Scientist: The target is an archaeal exosome protein.

Target sequence: MNDKIEITVDAIVHATEDISKIFQAFEILELQEDDFTINETTGHFDNPIVMLNAKIVKKQALNFLKRLIELLPQEQIDELIDEIEERTVDSRFHMRLDKQELVKGNVTISEKDTIKLKIHTPIYNKKDTVKTFTEIFQIAN

Starting minibinder: SLAVELIQEPDFLEKLKKIETYEEFEKYLKSKGPKGLAFYFYFDDFVMDEGGFEEEEEEPEKEEAYFKKFIEKKLPELEEAKAALQ

Nothing here is measured; all structures and binding effects are computed predictions.

Classify the effect of the binder replacement G52L on affinity: enhancing, neutral, or detrimental?

Colleague: Detrimental, as predicted. The binder's loop residue Gly52 only grazes target Met51, and with leucine the model finds no reliable pose. The loop may need glycine's flexibility or small size. The starting design remains the parent.

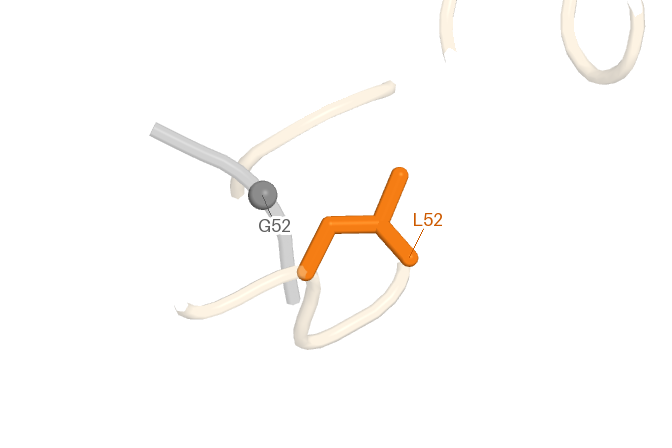
G52L, with the old side chain gray and the new orange; target residues, blue in close-ups, are too distant to appear here. In every panel, a dashed line is a polar contact in that particular model; the discussion ignores those that don't recur across predictions.

Scientist: Would ordering F41E give me a better binder than I have now?

Colleague: No, it is predicted to be far worse. Phe41, on the binder's fourth helix, rests against target Arg87 and His94. Glutamate leaves no convincing complex, suggesting that a negative charge cannot substitute for the ring's packing, even beside an arginine.

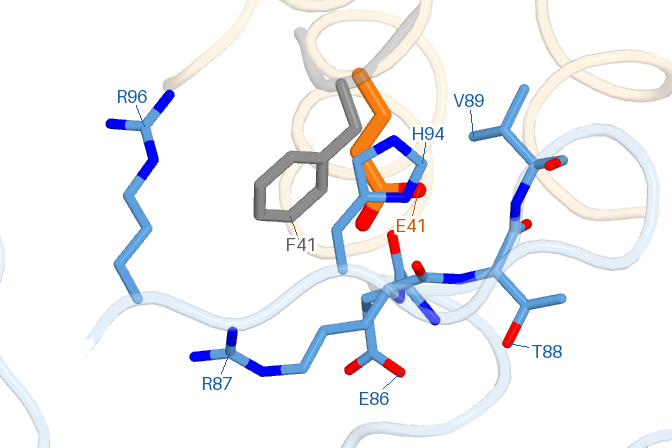
F41E laid onto the parent's pose, with target Arg87, His94 and Arg96.

Scientist: Would E63Q be a gain or a loss for binding?

Colleague: A predicted gain. This removes a negative charge from the binder's fifth helix, but neither Glu63 nor Gln63 touches the target consistently, so contacts don't explain it. This mutant becomes the parent.

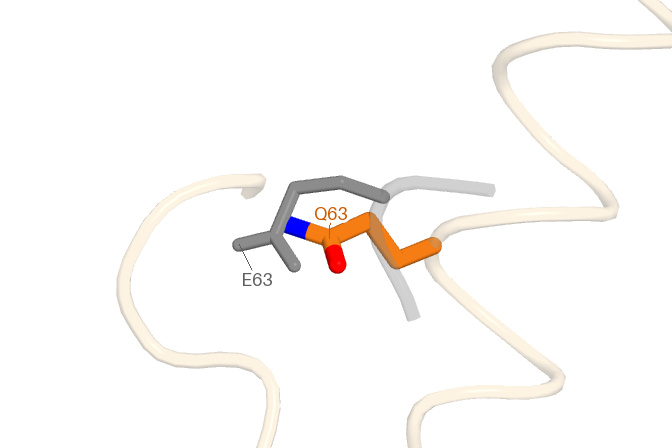
E63Q, with no target residue near enough to draw.

Scientist: Summarise the binding consequence of D45S/E56Q.

Colleague: Greatly reduced binding in the model. Binder Asp45 lies against target His94, hydrogen-bonds to it and forms a salt bridge with target Lys118. Binder Glu56 touches target Ile12 and hydrogen-bonds to target His14. With both charges gone the placement is uncertain, and this mutant cannot apportion the blame.

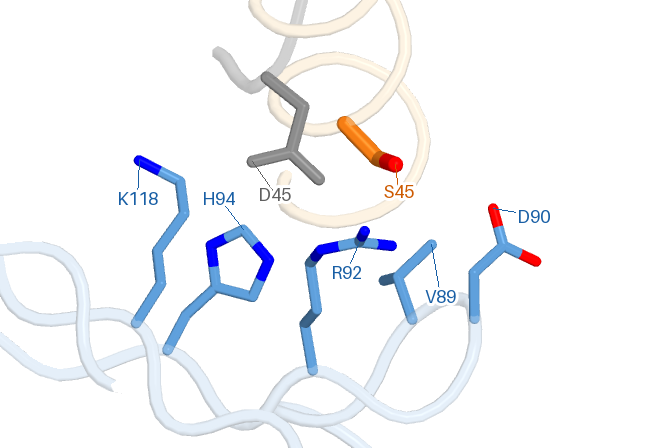
D45S, with target Arg92, His94 and Lys118.

Scientist: Is E55D enhancing, neutral, or detrimental for affinity?

Colleague: Neutral, by prediction. The binder's loop residue Glu55 forms salt bridges with target Arg96 and Lys116 and a hydrogen bond with target Thr114. The shorter aspartate only brushes target Asp113. Binder Lys62 gains a hydrogen bond to the backbone of target Thr42, which may compensate. The parent keeps Glu55.

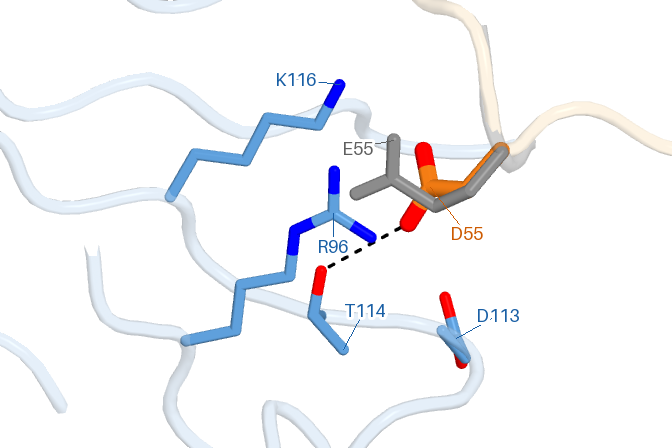
E55D, with target Arg96, Asp113, Thr114 and Lys116.

Scientist: Would ordering F53Q give me a better binder?

Colleague: No, expect a much worse one. From the binder's loop, Phe53 nestles against target Asp10, Ala11, Ile12, Met51 and Lys116, all on strands. Glutamine gives no dependable pose, probably because a smaller, polar side chain cannot cover that surface as the hydrophobic ring does.

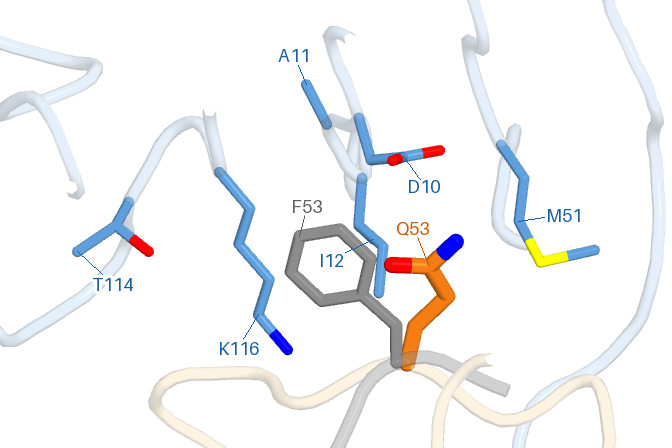
F53Q, with target Asp10, Ala11, Ile12, Met51 and Lys116.

Scientist: Would F41R be a gain or a loss?

Colleague: A large predicted loss. Without the binder's ring against target Arg87 and His94, the model cannot settle on a complex. Arginine might be repelled there, but glutamate fails too, so lost aromatic packing is the likelier common cause.

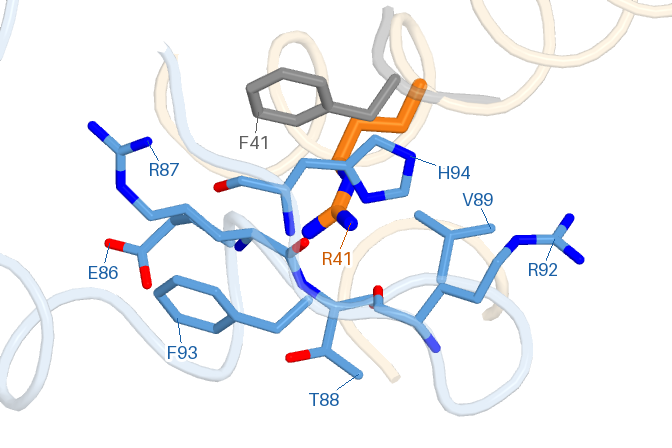
F41R laid onto the parent's pose, with target Arg87, Arg92 and His94.

Scientist: Summarise what D45N does to binding.

Colleague: Sharply reduced predicted binding, with no trustworthy pose. Asparagine is about the size of binder Asp45 and can still hydrogen-bond, but it cannot form the salt bridge with target Lys118. That points to the charge itself.

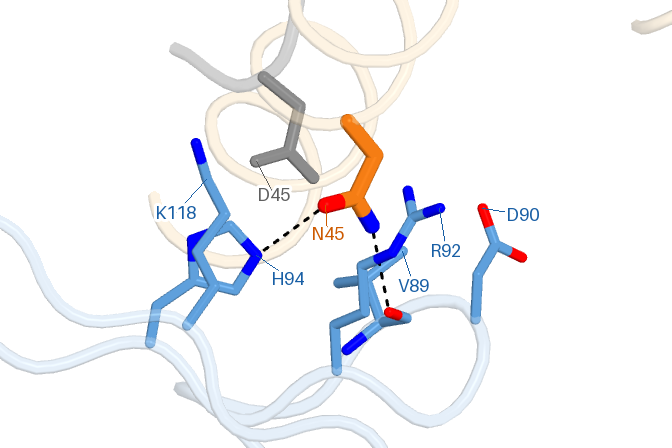
D45N, with target Arg92, His94 and Lys118.

Scientist: How would you classify L37K's effect on affinity?

Colleague: Enhancing, in the prediction. Leu37, on the binder's fourth helix, leans on target Glu86. Lysine keeps that contact and adds salt bridges to target Glu83 and Glu86. Pairing with this acidic helix apparently outweighs having the target's positive Arg87 nearby. L37K joins the parent.

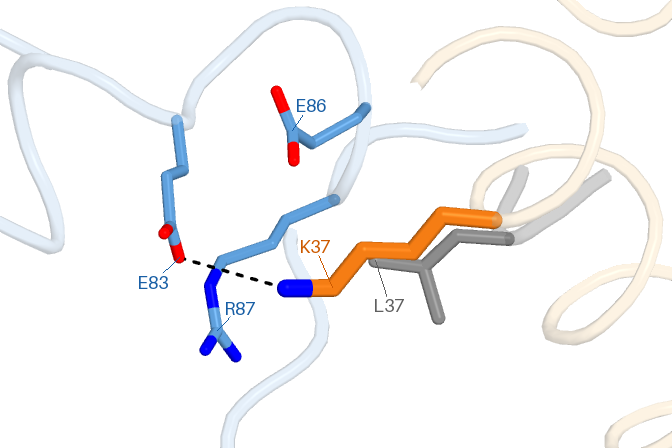
L37K, with target Glu83, Glu86 and Arg87.

Scientist: Would ordering F41V improve on that parent?

Colleague: No, it is modelled as a far worse binder, with no clear placement. Valine is hydrophobic but short and branched, and presumably cannot span target Arg87 and His94 as binder Phe41 does. Hydrophobicity alone seems insufficient.

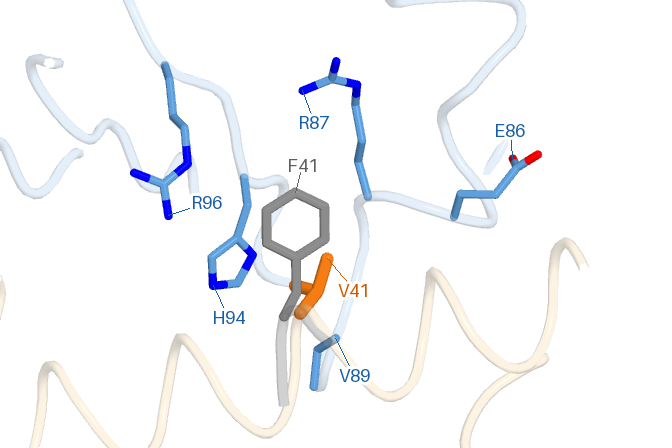
F41V, with target Arg87, Val89 and His94.

Scientist: Is A3V a gain or a loss for binding?

Colleague: A computed gain. Ala3, on the binder's first helix, has no lasting target contact, whereas valine just reaches target Val89. Hydrogen bonds also appear between the backbones of binder Ala38 and target Glu86, and from binder Glu55 to the backbone of target Thr114. The benefit may reflect altered seating as well as the light hydrophobic touch. A3V is carried forward.

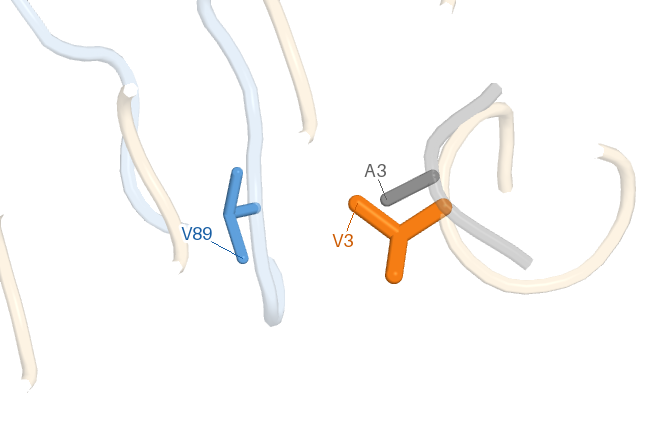
A3V, with target Val89.

Scientist: Summarise the binding consequence of F41T/F53P.

Colleague: Severely reduced binding is predicted, and the pose is unresolved. The binder loses one ring against target Arg87 and His94 and another against the target strands around Ile12. Proline may also distort the loop. Their shares can't be separated, though both positions are sensitive to other single replacements.

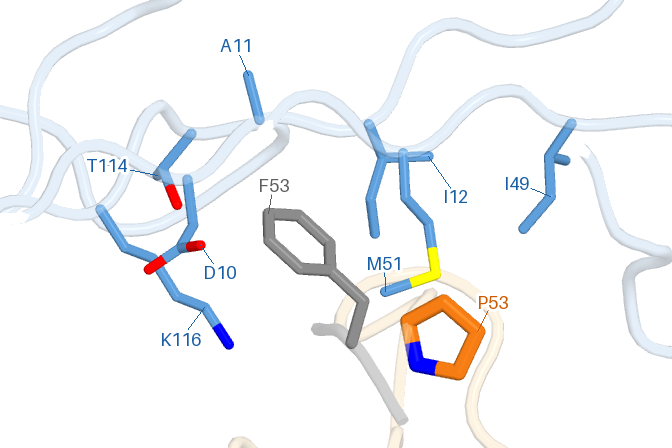
F53P, with target Asp10, Ile12, Met51 and Lys116.

Scientist: Classify P34K/K62I: enhancing, neutral, or detrimental?

Colleague: Enhancing for predicted affinity. Binder Lys34 sits against target Glu86, as the proline does, and binder Ile62 keeps the old lysine's contact with target His44. A positive charge may suit the acidic helix, and isoleucine may fit the histidine ring better, but neither replacement is isolated. Both enter the parent.

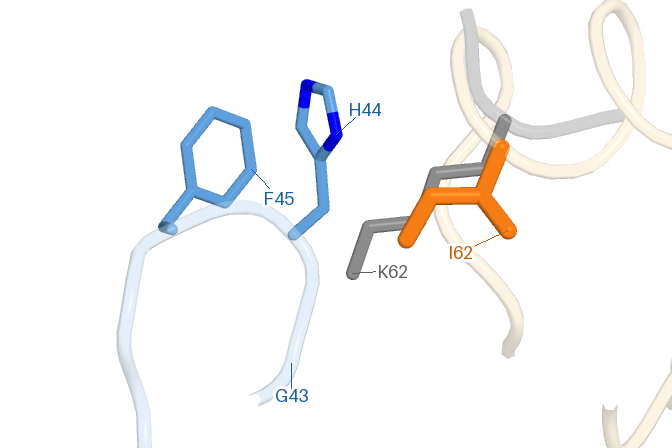
K62I, with target Gly43, His44 and Phe45.

Scientist: Would ordering E55P give me a better binder?

Colleague: No, a worse one is expected. Binder Glu55 hydrogen-bonds to the side chain and backbone of target Thr114, despite the like charge of target Asp113. Proline makes no stable contact. Binder Glu54 takes over those bonds, and binder Phe53 gains a backbone hydrogen bond to target Lys116. However, binder Tyr40 loses its packing and hydrogen bond with target Arg96, and binder Ala38 its backbone bond with target Glu86, which may explain the cost.

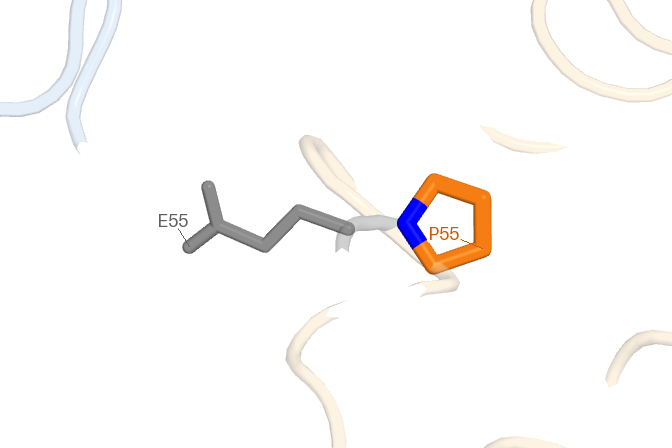
E55P, with the parent laid onto the new pose and no target residue near enough to draw.

Scientist: Would D45Q be a gain or a loss?

Colleague: A large loss in the model. In this parent, Asp45 forms salt bridges with target Arg92 and Lys118. Glutamine touches target Val89 and His94 and hydrogen-bonds to target Asp90 and His94, but the salt bridges vanish, as do the binder's bonds from Ala38 and Glu55 to the target backbone. As with asparagine, a neutral amide seems unable to replace the charge.

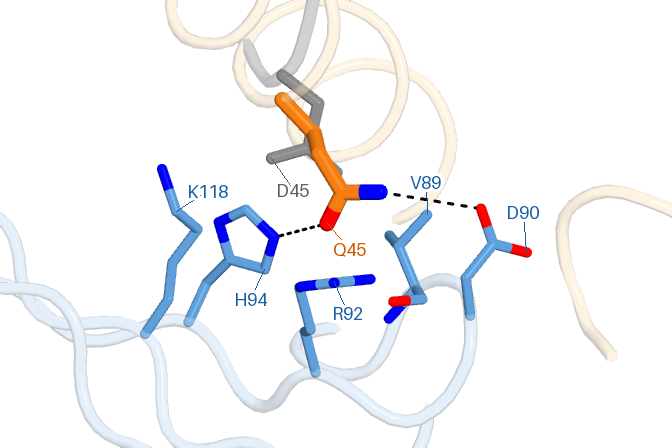
D45Q, with target Asp90, Arg92, His94 and Lys118.

Scientist: Summarise what E61V means for binding.

Colleague: Much reduced binding, as computed. Glu61, on the binder's fifth helix, only skims target His44 and Phe45, and valine holds no contact. Elsewhere, binder Phe53 loses contact with target Ala11 and Lys116, and binder Ala38 loses its bond to target Glu86. The local contacts don't explain so large an effect, which may be indirect.

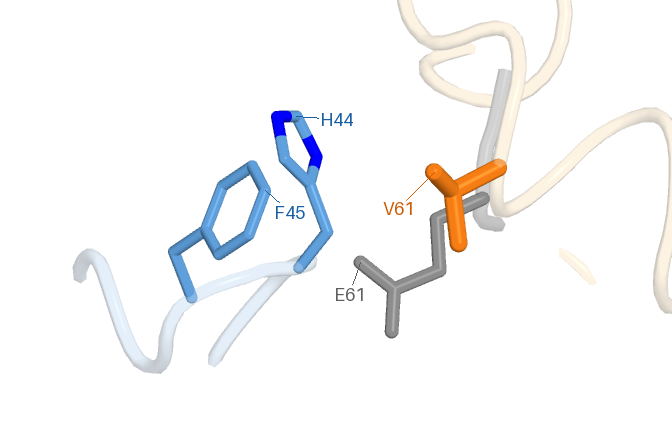
E61V, with target His44 and Phe45.

Scientist: Is E26M/E55P enhancing, neutral, or detrimental?

Colleague: Neutral in the prediction, so the parent stays. Position 26, on the binder's third helix, makes no regular target contact with either side chain. Proline again removes binder Glu55's bonds to target Thr114, and binder Tyr40 stops packing against target Arg96. Among other shifts, binder Asp45 settles against target His94 and binder Glu54 bonds to the backbone of target Asp113. Since E55P alone is worse, E26M may offset it, but the contacts don't show how.

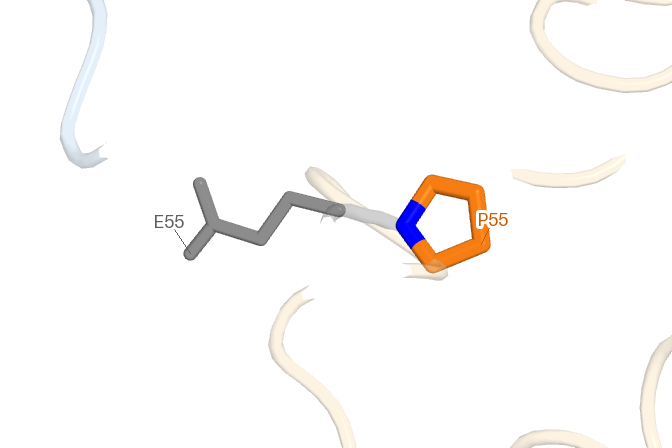
E55P in the double mutant, with the parent laid onto the new pose and no target residue near enough to draw.

Scientist: Which design ranks best overall?

Colleague: A3V/P34K/L37K/K62I/E63Q, which has a confidently modelled interface and is predicted to bind far better than the start.

Its sequence: SLVVELIQEPDFLEKLKKIETYEEFEKYLKSKGKKGKAFYFYFDDFVMDEGGFEEEEEEPEIQEAYFKKFIEKKLPELEEAKAALQ

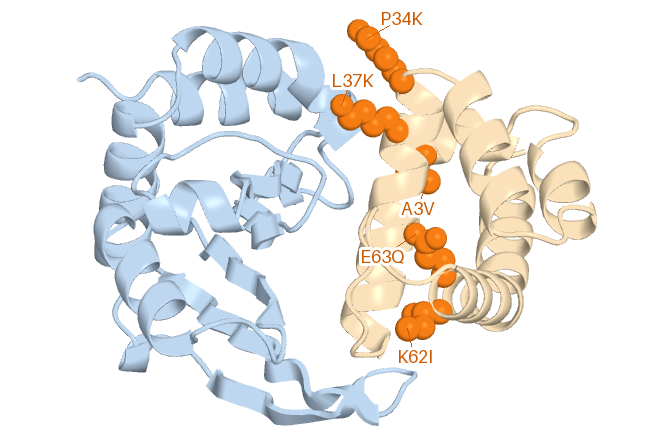
The final complex, with the target pale blue, the binder pale orange and side chains that differ from the start as orange spheres.

Scientist: What does this target want from a binder?

Colleague: The predictions favor two aromatic anchors on the binder: Phe41 against target Arg87 and His94, and Phe53 on the target strands around Ile12 and Met51. They also favor a negative charge at binder position 45, facing target Arg92 and Lys118. Binder Asp44 pairs with target Arg96 and Lys116, though no mutant tests it.

Around that core, they favor a binder with Lys37 beside the target's acidic helix, Val3 near target Val89, Lys34 and Ile62 together, and Gln63. They argue against trading either ring for a charged or smaller side chain, neutralising binder Asp45, or introducing G52L, E61V or E55P on its own.